Student: The target is an ABM domain-containing protein from Acidobacteriota: MFVALWEFEVKPGCEERFQKVHGPEGDWAKLFRSDANYQETRLLHDPEHPAMFLTLDFWASQQAYETFMTSHAAEYERLDAEGEKSTLRERKIGWFEQVDS

The starting binder is: MSLEELDEELLSKGDNKGYSREFLIVRIRQRIRRLERQIRRREAGGGSSPRAQDLIAMMRRRIARLKARLAELEA

Tutor: All structures and outcomes here come from computational prediction, with nothing measured in an assay.

Student: The first step is Ser49Asn + Arg61Val. Binder Ser49 hydrogen-bonds to target Asp80, while Arg61 salt-bridges target Glu66 and rests on Trp95. Does this damage binding?

Tutor: It does; predicted binding suffers greatly. Neither replacement keeps a steady contact, and the pose changes, perhaps because two polar anchors disappear together.

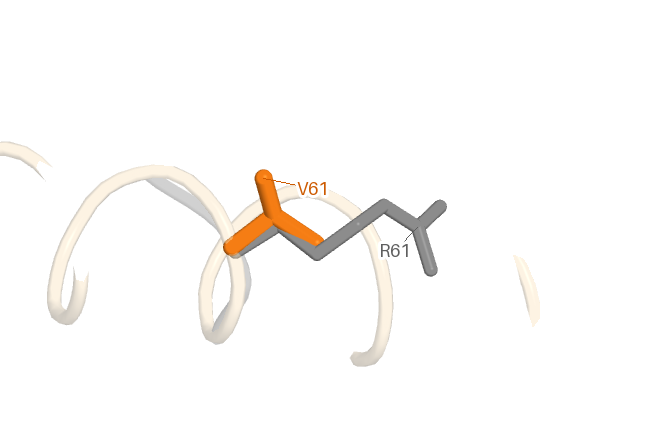
Arg61Val with the old binder laid onto the new pose, old side chain gray and new orange, and no target residue (otherwise blue) near enough to draw. Dashes in these pictures mark polar contacts in a single prediction; the discussion ignores those that don't recur across predictions.

Student: Ser49Tyr + Met58Phe also replaces the methionine nestled among target Tyr65, Glu66, Met69, Tyr76 and Trp95. Is it an improvement?

Tutor: No, a large predicted setback, with no reliable pose. Either rigid ring might be too bulky.

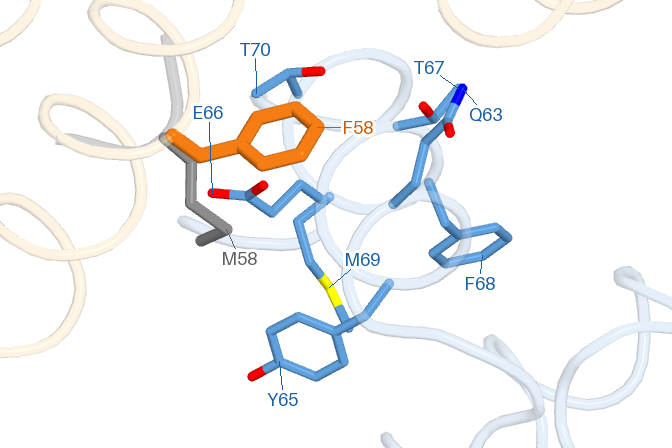
Met58Phe laid onto the earlier pose, near target Tyr65, Glu66 and Met69.

Student: In Gln38Arg + Arg62Phe, Gln38 has no steady contact and Arg62 hydrogen-bonds to target Thr67. Does this favor binding?

Tutor: It strongly favors predicted binding and becomes the current lead. Arg38 lies against target Ala73 and Ala74 and salt-bridges Glu77; Phe62 covers target Thr67 and Thr70. Charge pairing and burial of threonine methyl groups may both help. Binder Ser49 also gains a hydrogen bond to target Glu84.

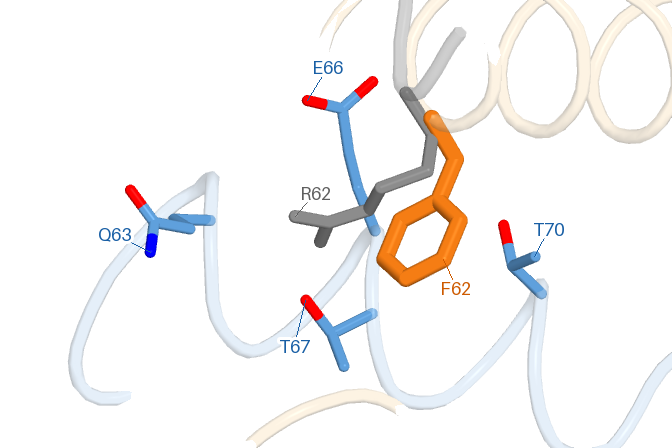
Arg62Phe beside target Thr67 and Thr70.

Student: Does Glu8Arg + Arg40Glu + Arg42Lys outperform the current lead? Glu8 grazes target Thr67, Arg40 has no steady partner, and Arg42 salt-bridges target Glu77.

Tutor: No, predicted performance is on par, so the lead stays. Arg8 pairs with target Asp35, while Lys42 touches target Glu77 without the salt bridge. The gain and loss may cancel.

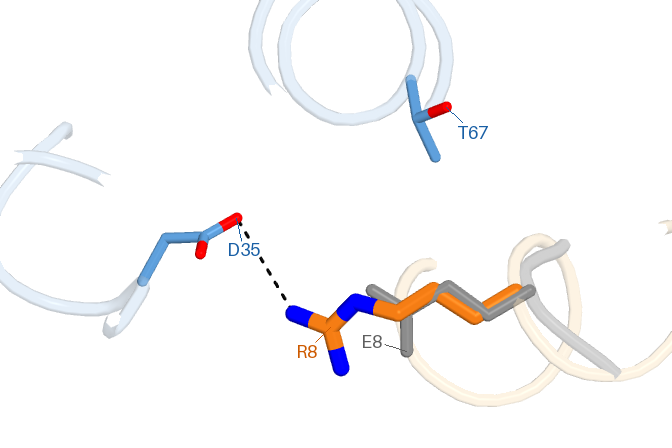
Glu8Arg near target Asp35 and Thr67.

Student: Glu8Arg + Arg38Gln + Gln53Arg + Phe62Met changes both newly adopted residues, along with Glu8 and the noncontacting Gln53. Does binding suffer?

Tutor: It does, in the prediction. Arg8 again reaches target Asp35, but Gln38 loses its contacts and Met62 keeps only target Thr67. Weaker coverage of that target helix probably outweighs the new salt bridge.

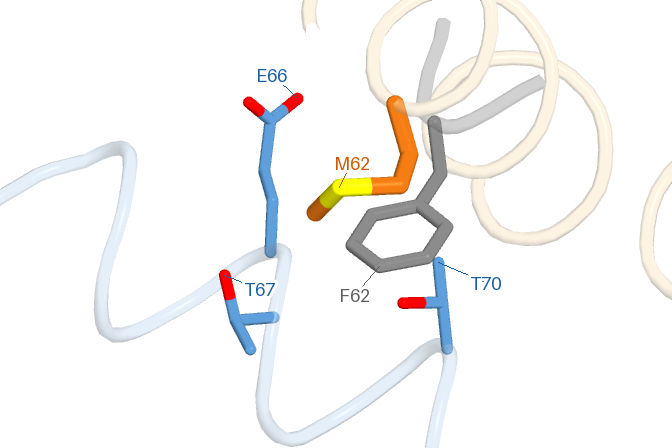
Phe62Met near target Thr67 and Thr70.

Student: Arg38Trp + Arg42Gln + Ser49Lys replaces both arginines paired with target Glu77 and the serine bonded to target Asp80 and Glu84. An improvement?

Tutor: No, it is predicted to be far worse. Trp38 and Gln42 hydrogen-bond to target Glu77, and Lys49 salt-bridges the other two acids. Leaving Glu77 without a positive partner may be costly, and binder Arg51 loses its backbone hydrogen bond to target Tyr76.

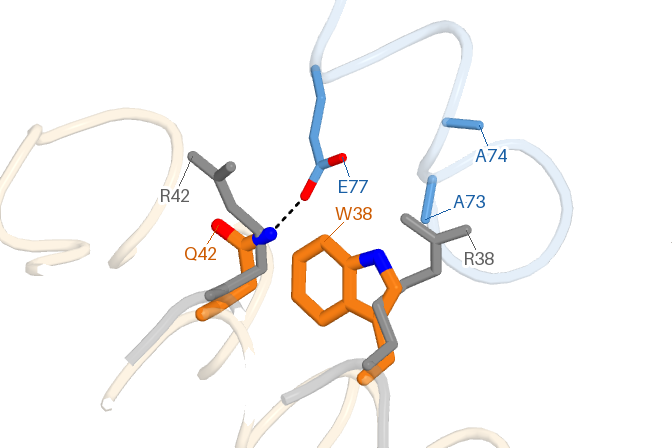
Arg38Trp + Arg42Gln beside target Ala73, Ala74 and Glu77.

Student: Next is Leu3Gln + Glu4Leu + Arg42Leu + Arg65Gln. Leu3 and Glu4 touch target Ser71, with Glu4 also near target Asp35; Arg42 pairs with target Glu77, and Arg65 touches target Gln63. Which way does binding go?

Tutor: Predicted binding improves, making this the current lead. Leu4 packs against target Thr67, Phe68, Ser71 and His72, plausibly replacing charge repulsion with hydrophobic contact. Gln3 and Leu42 keep their neighbors, and Gln65 hydrogen-bonds to target Gln63. No single mutation can take the credit.

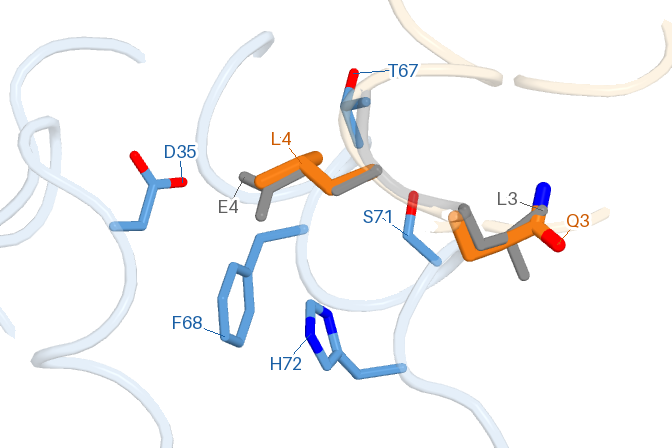
Glu4Leu + Leu3Gln near target Asp35, Phe68, Ser71 and His72.

Student: Does Leu4Ile + Leu42Val + Ala52Glu beat that? It changes both new leucines and an alanine grazing target Asp80.

Tutor: No, it falls far short in the prediction, without a trustworthy pose. Beta-branched residues suit helices less well, and Glu52 might repel target Asp80.

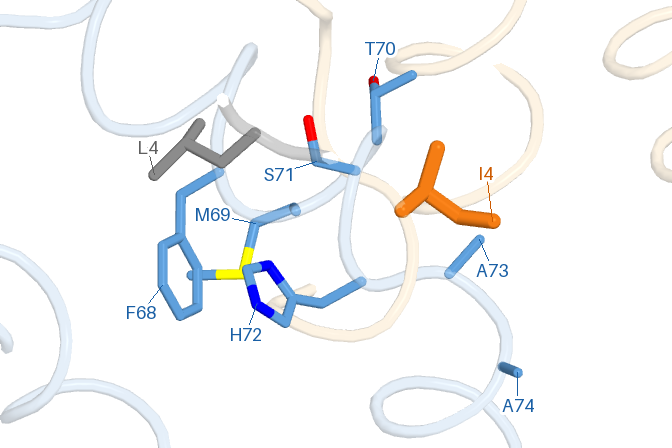
Leu4Ile laid onto the earlier pose, near target Phe68, Ser71 and His72.

Student: Leu4Tyr + Arg51Asp + Met58Phe + Gln65His alters three contacts we've covered, plus Arg51, which lies against target Trp6, Trp28, Tyr76 and Asp80. Is binding damaged?

Tutor: Severely, by prediction, and no dependable pose emerges. Asp51 would put a short acid where a long cation meets aromatic rings and an acid, though the other mutations may contribute.

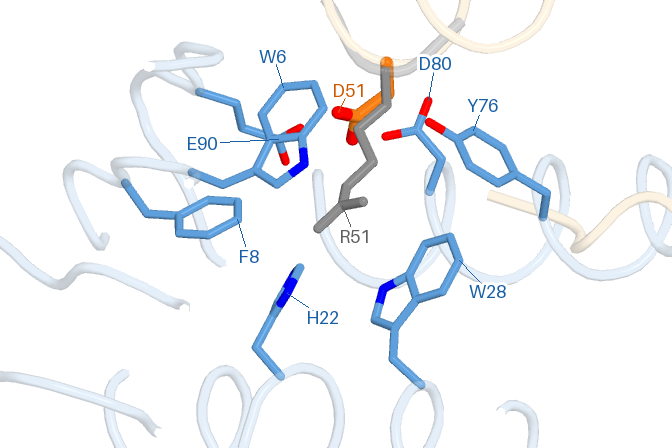
Arg51Asp laid onto the earlier pose, near target Trp6, Trp28, Tyr76 and Asp80.

Student: Is Asp7Lys + Ser49Tyr + Met59Gln an improvement? Asp7 hydrogen-bonds to target Ser71, Ser49 to the two target acids, and Met59 brushes target Thr70 and Ala73.

Tutor: No, a large predicted decline, with the placement uncertain. Both variants carrying Tyr49 lose their pose, hinting that this loop position prefers something small.

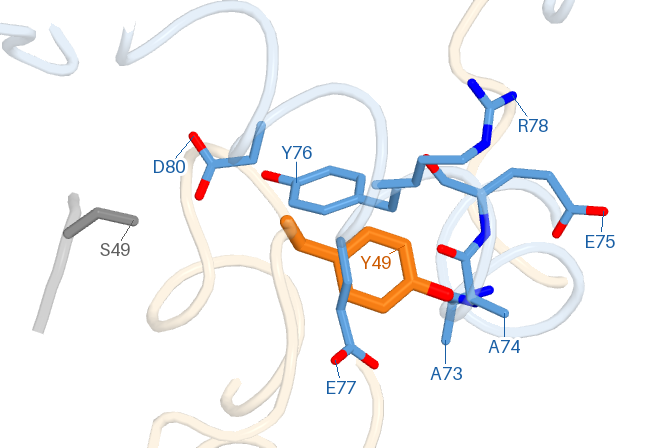
Ser49Tyr laid onto the earlier pose, near target Tyr76, Glu77 and Asp80.

Student: Leu4Tyr + Asp7His + Asp54Arg changes two first-helix contacts and Asp54, which touches target Trp6 and salt-bridges Lys92. Favorable or unfavorable?

Tutor: Strongly unfavorable in the model, which finds no convincing pose. Arg54 facing target Lys92 could turn attraction into repulsion.

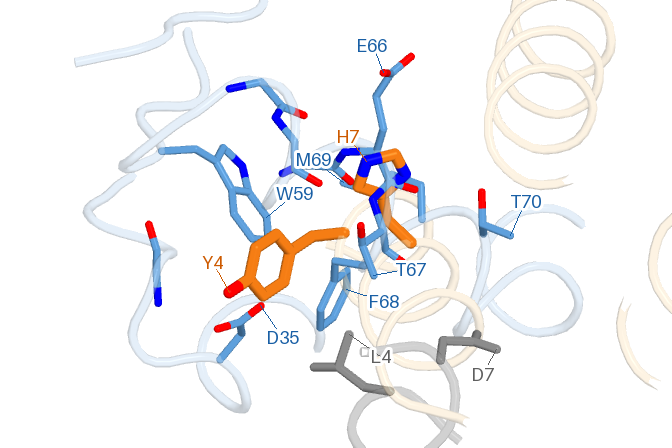
Leu4Tyr + Asp7His laid onto the earlier pose, near target Asp35, Thr67 and Phe68.

Student: Met58Phe + Arg61Lys changes two residues touching target Glu66 and Trp95. Does it outperform the current lead?

Tutor: No, it is predicted to underperform badly, with no settled pose. Lysine keeps the charge, so I suspect the ring fits poorly where methionine can flex, but Phe58 never appears alone.

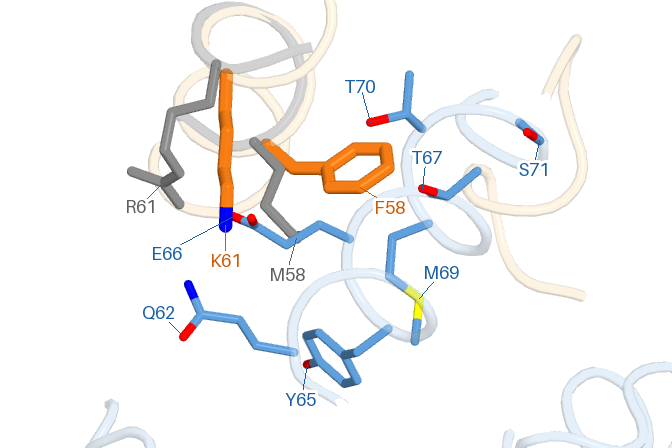
Met58Phe + Arg61Lys laid onto the earlier pose, near target Tyr65, Glu66 and Met69.

Student: Does Leu4Glu + Arg31Met + Arg51Pro hurt? Besides the packing of Leu4 and Arg51, it affects Arg31's hydrogen bond to the backbone of target Thr70.

Tutor: It does; predicted binding drops sharply and the pose is unresolved. Proline cannot reach like arginine, methionine cannot donate that bond, and Glu4 may restore the repulsion.

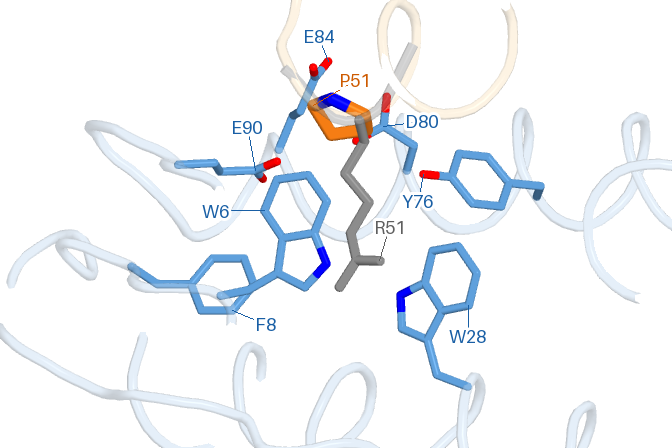
Arg51Pro laid onto the earlier pose, near target Trp6, Trp28 and Tyr76.

Student: Leu4Met + Leu11Ala + Arg31Lys + Arg51Phe changes those same positions and Leu11, which skims target Gln63. Any improvement?

Tutor: No, another large predicted loss without a credible pose. Hydrophobic bulk at position 51 may be no substitute for arginine's charge, although four mutations blur the cause.

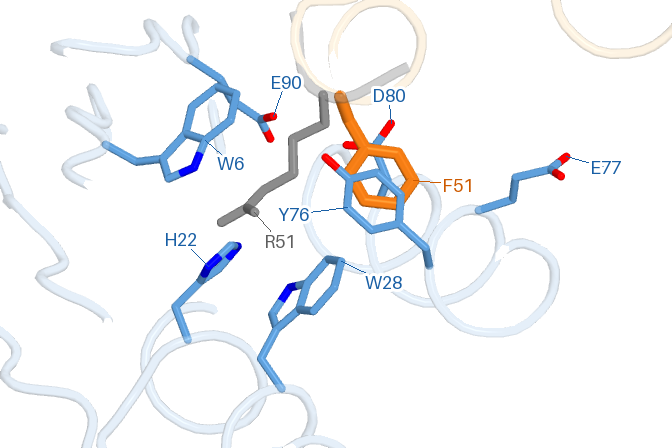
Arg51Phe laid onto the earlier pose, near target Trp6, Trp28, Tyr76 and Asp80.

Student: In Glu8Arg + Glu9Val + Gln65Arg, Glu8 grazes target Thr67, Glu9 has no steady contact, and Gln65 hydrogen-bonds to target Gln63. Does this favor binding?

Tutor: It favors predicted binding and becomes the current lead. Arg8 salt-bridges target Asp35, Arg65 rests on target Gln63, and Val9 makes no steady contact. The bridge may help, but it also appears in variants that don't improve, so the contacts explain this only partly.

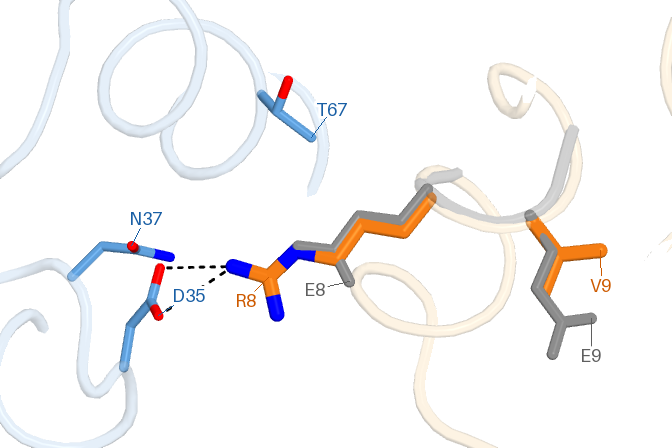
Glu8Arg + Glu9Val near target Asp35, Asn37 and Thr67.

Student: Does Leu4Phe + Leu55Asp + Phe62Ile do better still? Leu4 and Phe62 share target Thr67, and Leu55 sits against target Ala73 and Tyr76.

Tutor: No, it is predicted to do far worse, with no reliable placement. Burying Asp55 against a nonpolar patch is one likely cost.

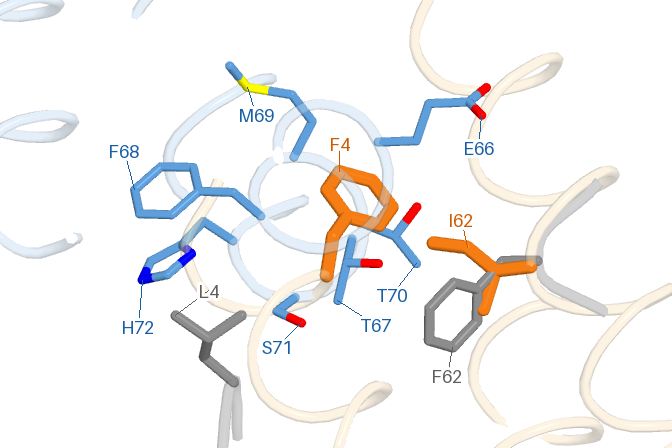
Leu4Phe + Phe62Ile laid onto the earlier pose, near target Thr67, Phe68 and Thr70.

Student: Does Leu4Phe + Met59Gln damage binding? Leu4 packs around target Phe68, while Met59 only brushes target Thr70 and Ala73.

Tutor: It does; predicted binding suffers. Phe4 keeps leucine's contacts and adds target Asp35, Gln59 stays marginal, and binder Gln3 loses target Ser71. The larger ring may nudge the first helix aside.

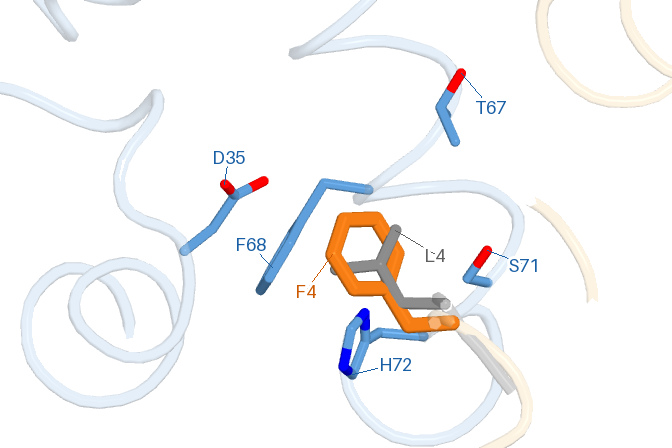
Leu4Phe beside target Asp35, Phe68, Ser71 and His72.

Student: Leu4Asp + Leu55Phe + Arg61Lys + Arg65Lys replaces two packing leucines and the arginines touching target Glu66, Trp95 and Gln63. An improvement?

Tutor: No, a large predicted setback. Asp4 sits near like-charged target Asp35 and packs only against His72. Lys61 keeps its salt bridge but loses target Trp95, and Lys65 hardly reaches target Gln63. These losses probably outweigh Phe55's wider contacts.

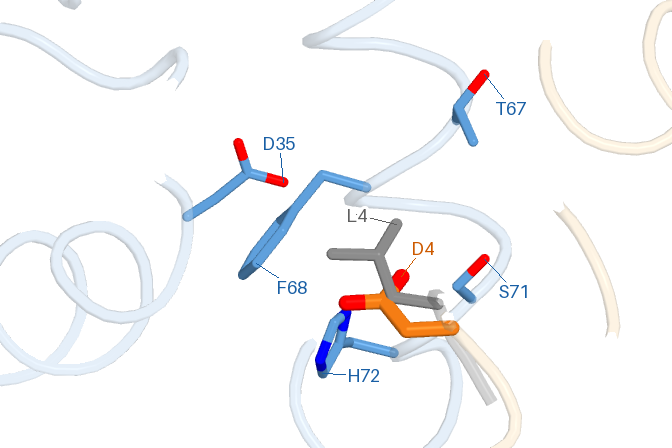
Leu4Asp near target Asp35, Phe68 and His72.

Student: Which design is best overall?

Tutor: The lead from step fifteen, predicted to bind far better than the start through a confidently modelled interface. It carries Leu3Gln + Glu4Leu + Glu8Arg + Glu9Val + Gln38Arg + Arg42Leu + Arg62Phe: MSQLELDRVLLSKGDNKGYSREFLIVRIRQRIRRLERRIRRLEAGGGSSPRAQDLIAMMRRFIARLKARLAELEA

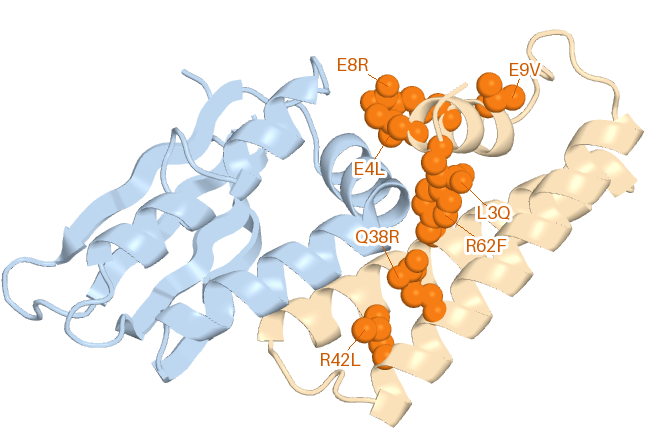
The final complex, target pale blue and binder pale orange, with side chains that differ from the start as orange spheres.

Student: What does this target want from a binder?

Tutor: The predictions favor a core of binder Arg51 against target Trp6, Trp28, Tyr76 and Asp80, flexible Met58 among target Tyr65, Met69 and Trp95, and nonpolar Leu55 on target Ala73. Binder Leu4 near target Phe68 and Phe62 over target Thr67 and Thr70 extend the packing.

Around these, they favor complementary charges: binder Arg8, Arg38 and Arg61 facing target Asp35, Glu77 and Glu66, and binder Asp54 facing target Lys92. Small, polar binder Ser49 suits target Asp80 and Glu84.

They suggest avoiding acids at binder positions 4 and 55, rings at 4 and 58, larger residues at 49, and replacements for Arg51 or Arg61. Since mutations always come in groups, each preference remains an inference.